Mutating a nanobody against a DUF190 domain-containing protein

The starting design is a 112-residue nanobody that sits against a mostly helical patch of a bacterial DUF190 domain-containing protein. All structures and effects on binding here are computed, and none has been measured.

Target sequence: MQVPKNALLLRIFIGESDRDDGHPLYESIVLKAREMHLAGATVLRGPMGFGKSSRLHTTKILRLSEDLPLVIEIVDSEDKINSFLPVLETIMTSGLVTLEKVQVLQYGAVSS

Starting nanobody: EVQLVESGGGLVQAGGSLRLSCVASGIDIRDHILAWYRQPPGNERDWVATIYKDKGFVADSVKGRFTVSRDNAKNTLYLQMNSLEPEDTATYYCWDAENDIWGQGTLVTVSS

Backbone model:
Amino acid sequence: MQVPKNALLLRIFIGESDRDDGHPLYESIVLKAREMHLAGATVLRGPMGFGKSSRLHTTKILRLSEDLPLVIEIVDSEDKINSFLPVLETIMTSGLVTLEKVQVLQYGAVSS
Amino acid sequence: EVQLVESGGGLVQAGGSLRLSCVASGIDIRDHILAWYRQPPGNERDWVATIYKDKGFVADSVKGRFTVSRDNAKNTLYLQMNSLEPEDTATYYCWDAENDIWGQGTLVTVSS
Repeated sequence: MQVPKNALLLRIFIGESDRDDGHPLYESIVLKAREMHLAGATVLRGPMGFGKSSRLHTTKILRLSEDLPLVIEIVDSEDKINSFLPVLETIMTSGLVTLEKVQVLQYGAVSS
Repeated sequence: EVQLVESGGGLVQAGGSLRLSCVASGIDIRDHILAWYRQPPGNERDWVATIYKDKGFVADSVKGRFTVSRDNAKNTLYLQMNSLEPEDTATYYCWDAENDIWGQGTLVTVSS
């Protein structure tokens, strides 16, 4: 499994409480990406944000919601990212997905 | 004994059509992530199509010409290939991501 120098960054913006068939959506995304042999996936948690619903997602408003915004980042070849998009579209009902061209400077073990 | 067996390949004139089948035995592929890949002579495998549940997508290079589908009752994955071109010449493989198994491949040769 190898990531080329010219790759794509897939960013997926969802809420922590979003679900796929009763399971946490962020977990489903990461596990499906691994199942499809993508090079990796990282879940980042934001302290505050809002999306299409305009609901404020924050831990600072205890009575309203503890549904934190998450960003999932995946970097891989265009072919690998494109092969995964159908799965992503199938399990997501809402959220934002963006693609960005990136240059990969290092992937894998550090030379000793 | 778990296996995927592709069939339906052969020699076809440019502009023609073929339908490939991938029959699973020993496993139930219902609701699995399934894909078609192809390996042109002397090259690496390229992604062709992915289907998950009832949603299928194809690579940009074959969009509008190829369609992926499945029949859960027959435990079979399909690839309908229309308007074939010589560059579609390859060995076509089906893949079940959840079990990480591949079929043996079926050769498609498109002559001009």

Residues are numbered sequentially along each chain, without an antibody numbering scheme. The binder's CDR2 and framework residue W47 lie along the target's helical stretch from D79 to I91. CDR3 meets the target's E35, M36 and H37, while I33 of CDR1 reaches between the two regions. Each step mutates the working design, the best so far, and is compared with it.

The first step is E98D. The binder's E98, in CDR3, forms a salt bridge with target K32 and a backbone hydrogen bond to target E35, whose negative charge lies close to its own. The variant's predicted affinity comes out about even, and E98 stays. Aspartate loses both bonds while remaining against E35, which suggests that they contribute little here.

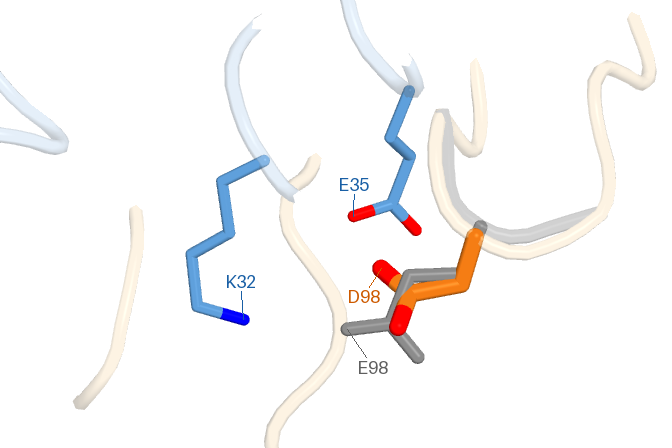
E98D beside target K32 and E35, with the old side chain gray, the new one orange and target residues blue. In every panel, a dashed line is a polar contact in that particular model; the text goes by what most predictions agree on, which may be fewer bonds.

Next comes Y52F+E98Q+D100E. Besides changing E98, this replaces Y52, which hydrogen-bonds to target K32 and packs against K32, V87, T90 and I91, and D100, which rests on target H37. In silico, it looks like a large downgrade. No reliable pose emerges. Losing the tyrosine hydroxyl may matter, but this step cannot separate the three mutations.

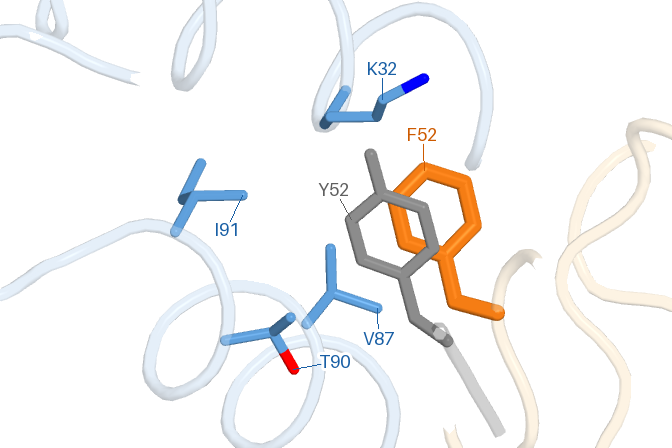
Y52F with target K32, V87, T90 and I91.

T50F+Y52V+D100L changes Y52 and D100 along with T50, which hydrogen-bonds to the backbone of target S83 and lies against P86. With these in place, the binder is predicted to fall far short of the working design. The model cannot place it with confidence, plausibly because neither new CDR2 side chain can hydrogen-bond and both differ greatly in size from the old.

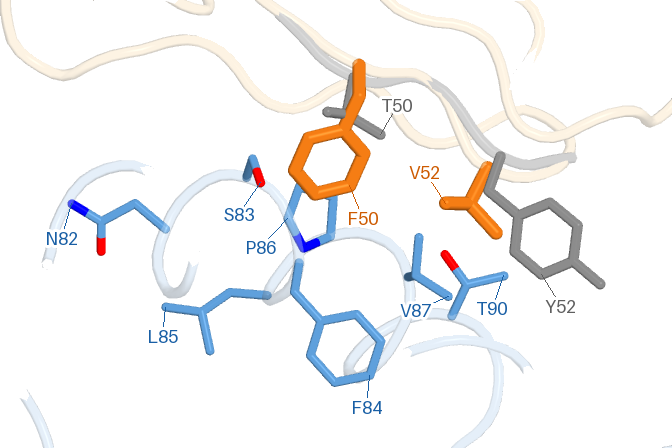
Y52V and T50F, overlaid on the earlier pose, near target S83, P86, V87 and T90.

F57Y adds a hydroxyl to a CDR2 ring that lies against target P86 and E89. The variant shows essentially unchanged binding in the model, so F57 stays. Tyrosine keeps the contact with P86 and loses E89, and its hydroxyl finds no evident partner.

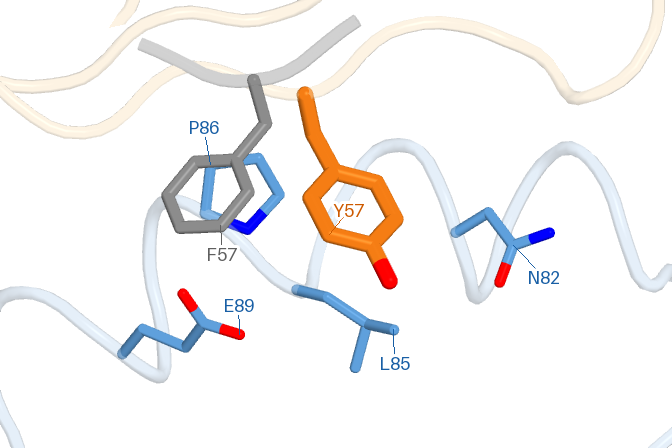
F57Y near target P86 and E89.

In K53Y+K55L+W95N, the outgoing K53 forms a salt bridge with target D21 and touches T90, K55 grazes T90, and W95 covers M36 and H37. Computed affinity comes out far behind, with no dependable pose. Removing two positive charges and a broad aromatic surface could each be costly.

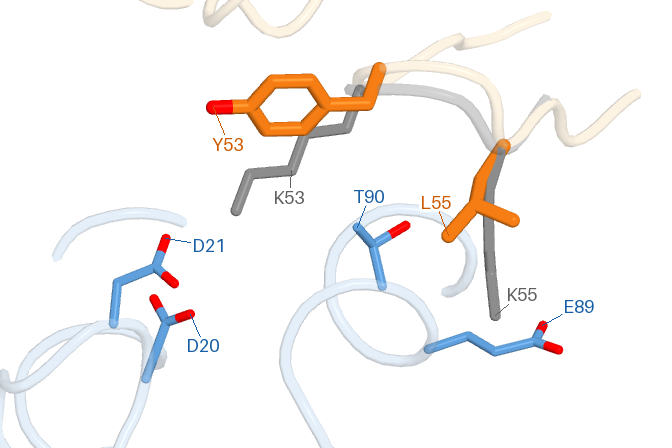
K53Y and K55L, overlaid on the earlier pose, near target D21, E89 and T90.

D28I+G56S+A97T changes two binder residues with no steady target contact, plus A97, which only brushes target E35. Modeled, it looks like an upgrade, and it becomes the working design. T97 hydrogen-bonds to E35 and packs against E35 and M36, S56 grazes P86, and I28 still makes no lasting contact. Elsewhere, Y52 gains a backbone hydrogen bond with target T90 and leaves I91, K55 meets E89, and W47 trades its hydrogen bond to D79 for packing. Threonine's hydroxyl and methyl suit a site that is both acidic and greasy, but its share of the gain is not isolated.

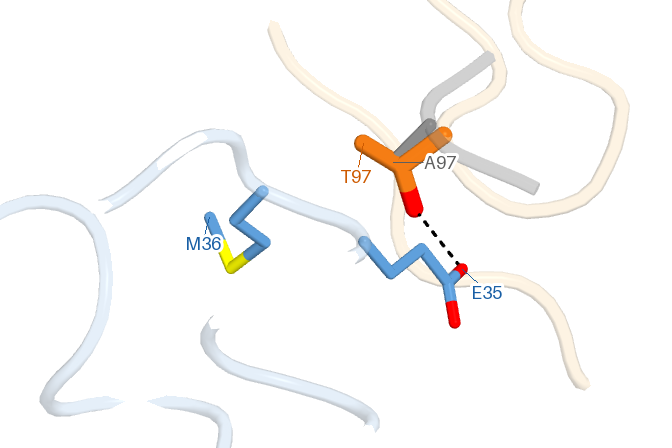
A97T beside target E35 and M36.

D100E lengthens a CDR3 side chain that now only skims target H37. The binder is predicted to underperform the working design. E100 does hydrogen-bond to H37, but T50 and Y52 lose their hydrogen bonds to target S83 and K32, and I33 slips off K32. A new bond at the edge seems to come at the center's expense.

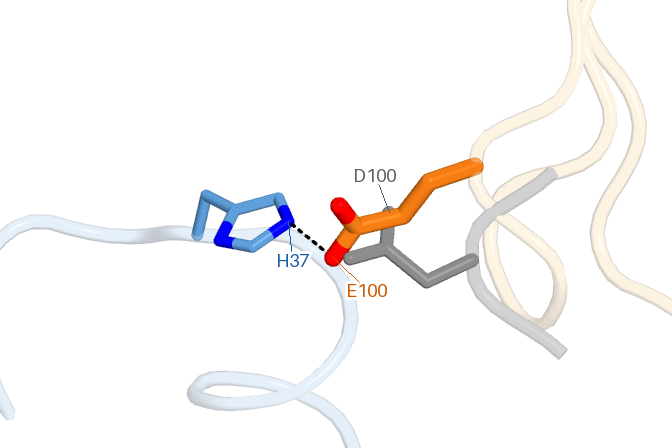
D100E beside target H37.

T50V+S56A+D100N alters the threonine bonded to target S83 and two residues in light contact with target P86 and H37. The variant shows reduced binding in the model. V50 still lies on P86 but lacks the hydroxyl for S83, A56 loses its contact, and N100 still skims H37. The binder's Y52 also loses its bond with T90, and W47 and K55 leave D79 and E89. The missing hydroxyls are plausible causes, though neither is tested alone.

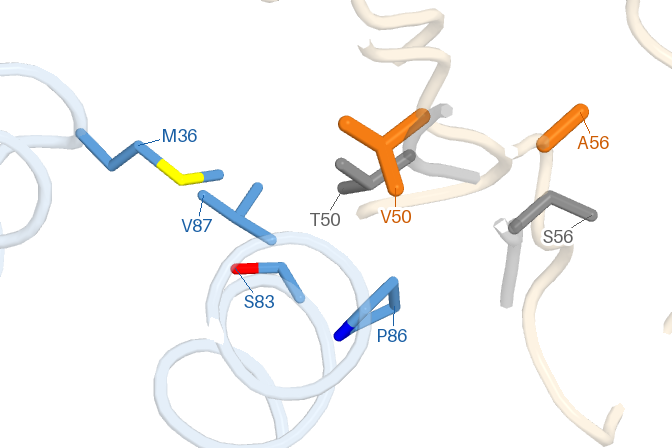
T50V and S56A near target S83, P86 and V87.

D100L replaces the aspartate near target H37 with a hydrophobic side chain. Predicted affinity falls far behind, and the pose becomes uncertain. So faint an original contact does not explain so large a loss.

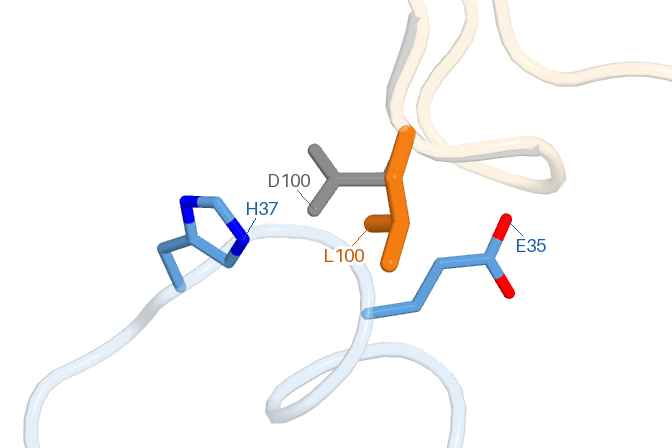
D100L, overlaid on the earlier pose, near target E35 and H37.

S56N enlarges the CDR2 serine that grazes target P86. In silico, this looks like a severe downgrade, with no convincing placement of the binder. Space or loop shape may be limiting, but the contacts leave the cause open.

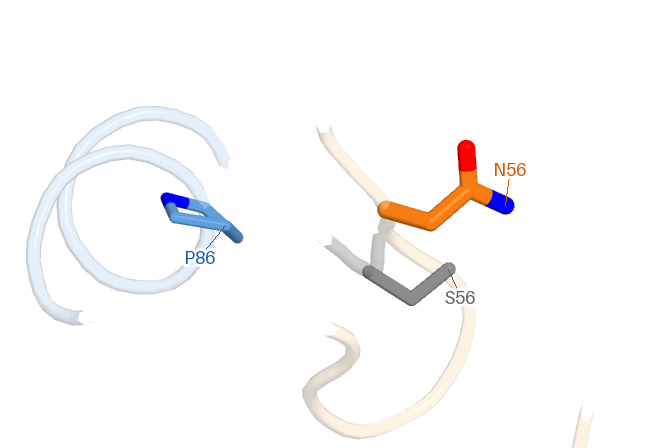
S56N beside target P86.

Y52F now comes alone. The binder's Y52 hydrogen-bonds to target K32, has a backbone bond with T90, and packs against K32, V87 and T90. With phenylalanine there, the binder is expected to perform far worse, and no trustworthy pose is found. Only the hydroxyl is removed, so its bond to K32 probably helps anchor the interface. This loss could also account for the earlier Y52F combination.

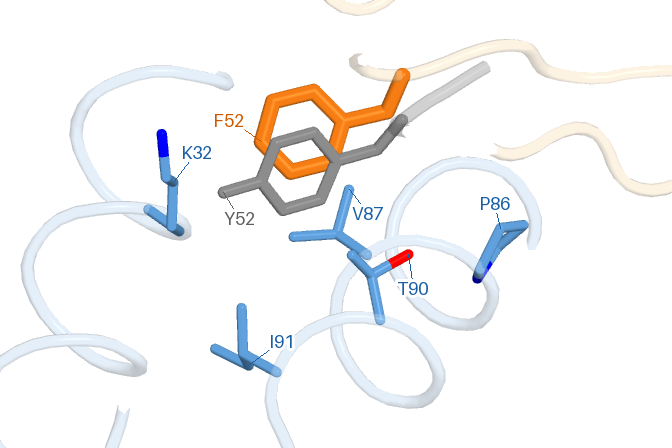
Y52F among target K32, P86, V87, T90 and I91.

K53T shortens a lysine that, in this working design, rests on target T90 without its original salt bridge to D21. The variant shows sharply reduced predicted binding and no settled pose. Lysine's reach, or its charge near the acidic D21, may matter more than its modest contact suggests.

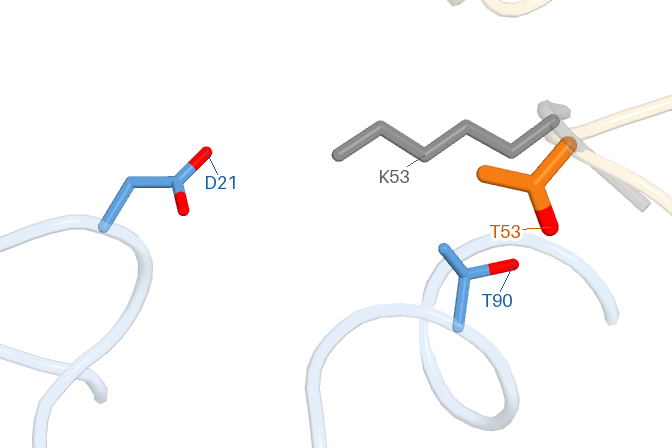
K53T, overlaid on the earlier pose, near target D21 and T90.

I33T changes the CDR1 residue nestled against target K32, M36 and V87. Computed affinity comes out far lower, and the binder has no well-defined position. Methionine, valine and the carbon chain of lysine form a greasy surface, which a smaller, more polar residue probably covers poorly.

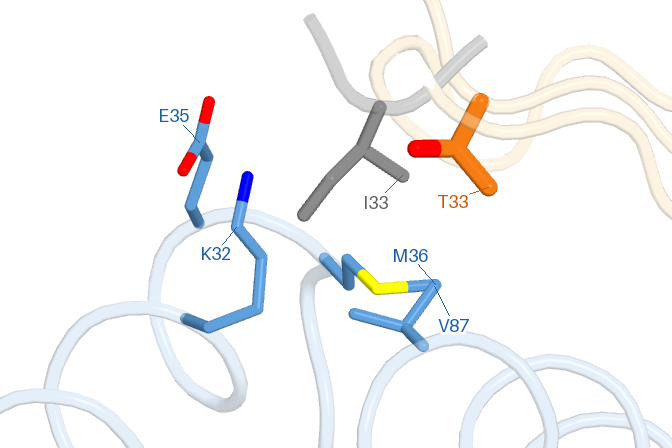
I33T among target K32, E35, M36 and V87.

Y52M+F57I+D100Y replaces the tyrosine bonded to target K32, the phenylalanine now lying on N82 and P86, and the aspartate near H37. Modeled, it looks like a major downgrade, without a credible pose. Methionine lacks the hydroxyl, as phenylalanine does, which may be enough, although the other mutations could contribute.

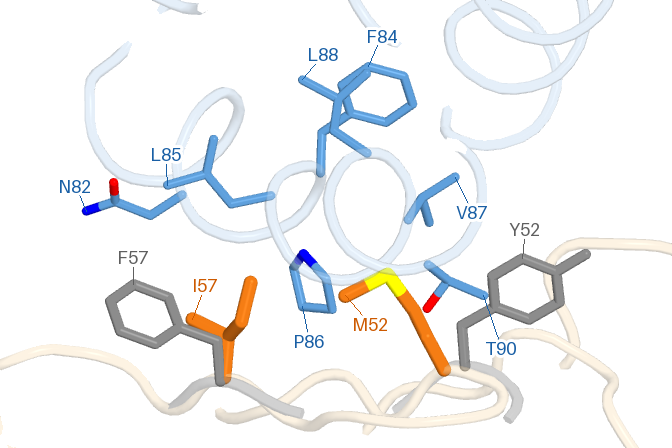
Y52M and F57I, overlaid on the earlier pose, near target N82, P86, V87 and T90.

W95Y puts a smaller aromatic in place of the tryptophan covering target M36 and H37. The binder is predicted to underperform by a wide margin. Y95 just reaches H37 and leaves M36. The binder's T50 and T97 lose their hydrogen bonds and I33 leaves K32, although E98 regains its salt bridge. Tryptophan's larger ring system seems needed to seat the surrounding residues.

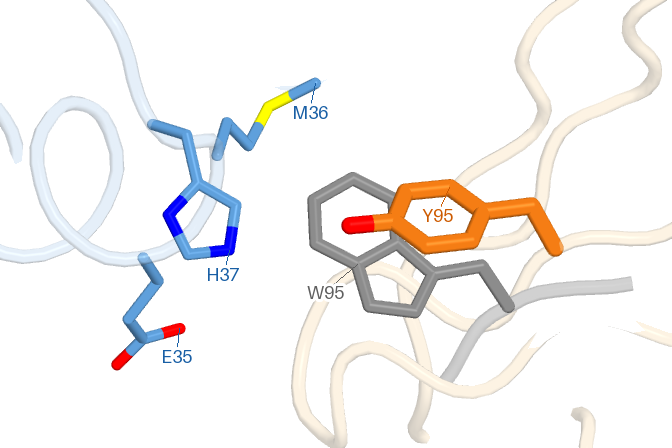
W95Y near target E35, M36 and H37.

E98K reverses the charge of a residue that makes a backbone hydrogen bond to target E35 while sitting near its carboxylate. The variant shows improved binding in the model and becomes the working design. K98 keeps the hydrogen bond and forms no new salt bridge, so relief of repulsion is the likely benefit. That fits E98D, which keeps the negative charge and gains nothing. The earlier E98Q also removes the charge, but Y52F could have masked any benefit.

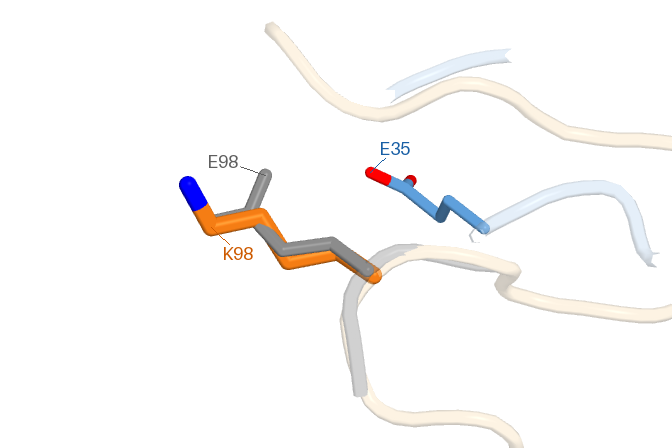
E98K beside target E35.

I33S puts serine in place of the isoleucine against target K32, M36 and V87. Predicted affinity ends up far behind, and the model settles on no pose. As with threonine, the likely problem is too little hydrophobic bulk.

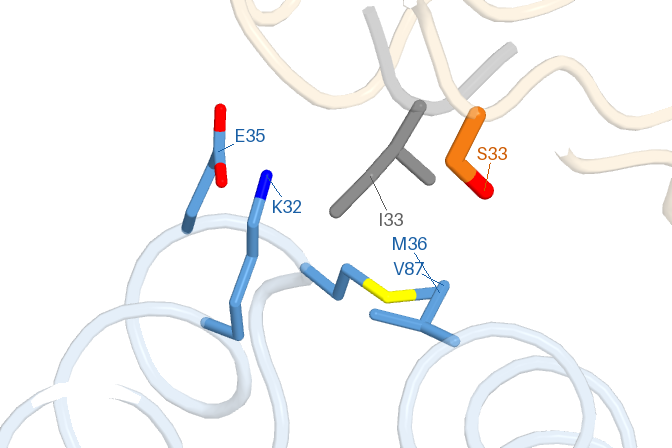
I33S among target K32, E35, M36 and V87.

F57W+T97R+D100Y enlarges three binder residues: F57 on target N82 and P86, T97 bonded to E35, and D100 beside H37. In silico, it looks like a steep downgrade, with no reliable complex. Arginine might in principle pair with E35, but the added bulk may not fit, and no single mutation can be blamed.

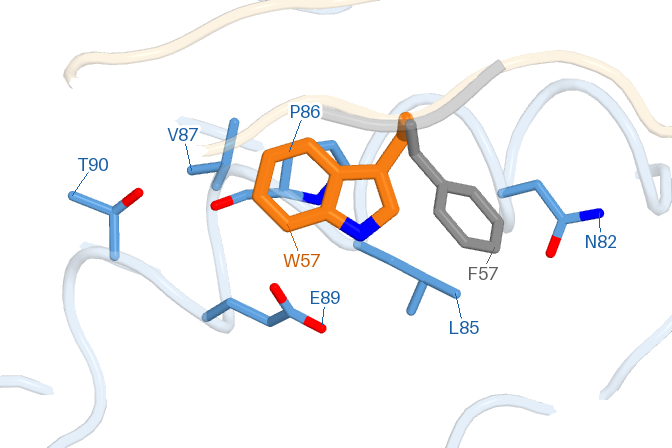
F57W, overlaid on the earlier pose, near target N82, P86, E89 and T90.

F57G removes the ring that lies against target N82 and P86. With glycine in place, the binder is predicted to outperform the working design, and the mutation is kept. G57 only brushes P86, the binder's K55 loses contact with P86, and its D46 comes near the similarly charged target D79. These contacts do not explain the gain. Glycine may let CDR2 settle more comfortably, which would fit the lack of benefit from tyrosine or the combinations containing isoleucine or tryptophan.

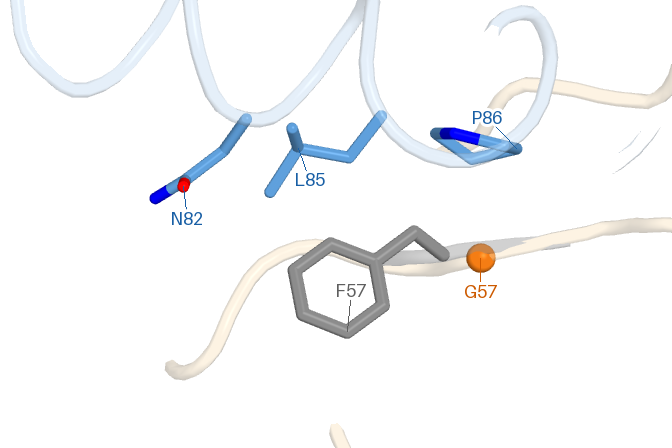
F57G near target N82, L85 and P86.

The best design overall carries D28I+G56S+F57G+A97T+E98K. It has a confidently modeled interface and is predicted to bind far better than the start.

Final nanobody: EVQLVESGGGLVQAGGSLRLSCVASGIIIRDHILAWYRQPPGNERDWVATIYKDKSGVADSVKGRFTVSRDNAKNTLYLQMNSLEPEDTATYYCWDTKNDIWGQGTLVTVSS

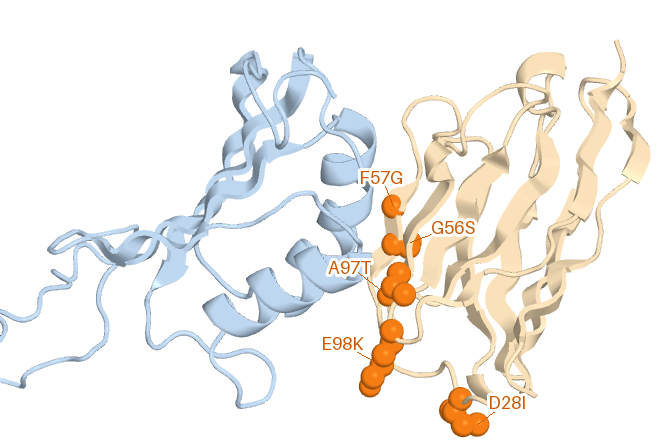
The final complex, with the target pale blue, the binder pale orange and side chains that differ from the start as orange spheres.

Against this target, the predictions favor a hydrophobic center held by well-placed hydrogen bonds. The binder's I33 covers target K32, M36 and V87, W95 covers M36 and H37, and Y52 combines a ring against V87 and T90 with a hydroxyl for K32. Smaller replacements fare badly at all three positions. Lysine is preferred to threonine at binder position 53, beside target T90. Threonines at 50 and 97 supply hydrogen bonds to target S83 and E35, though their support comes from combined mutations.

Around that center, the predictions favor lysine over an acid at binder position 98, near target E35, small residues at 56 and 57, beside P86, and aspartate at 100. They argue against adding bulk at these last three positions, or gaining a peripheral hydrogen bond while losing central ones. The binder's D46 and D60 remain near the acidic target residues D79 and E78, and whether removing those like charges would help is untested.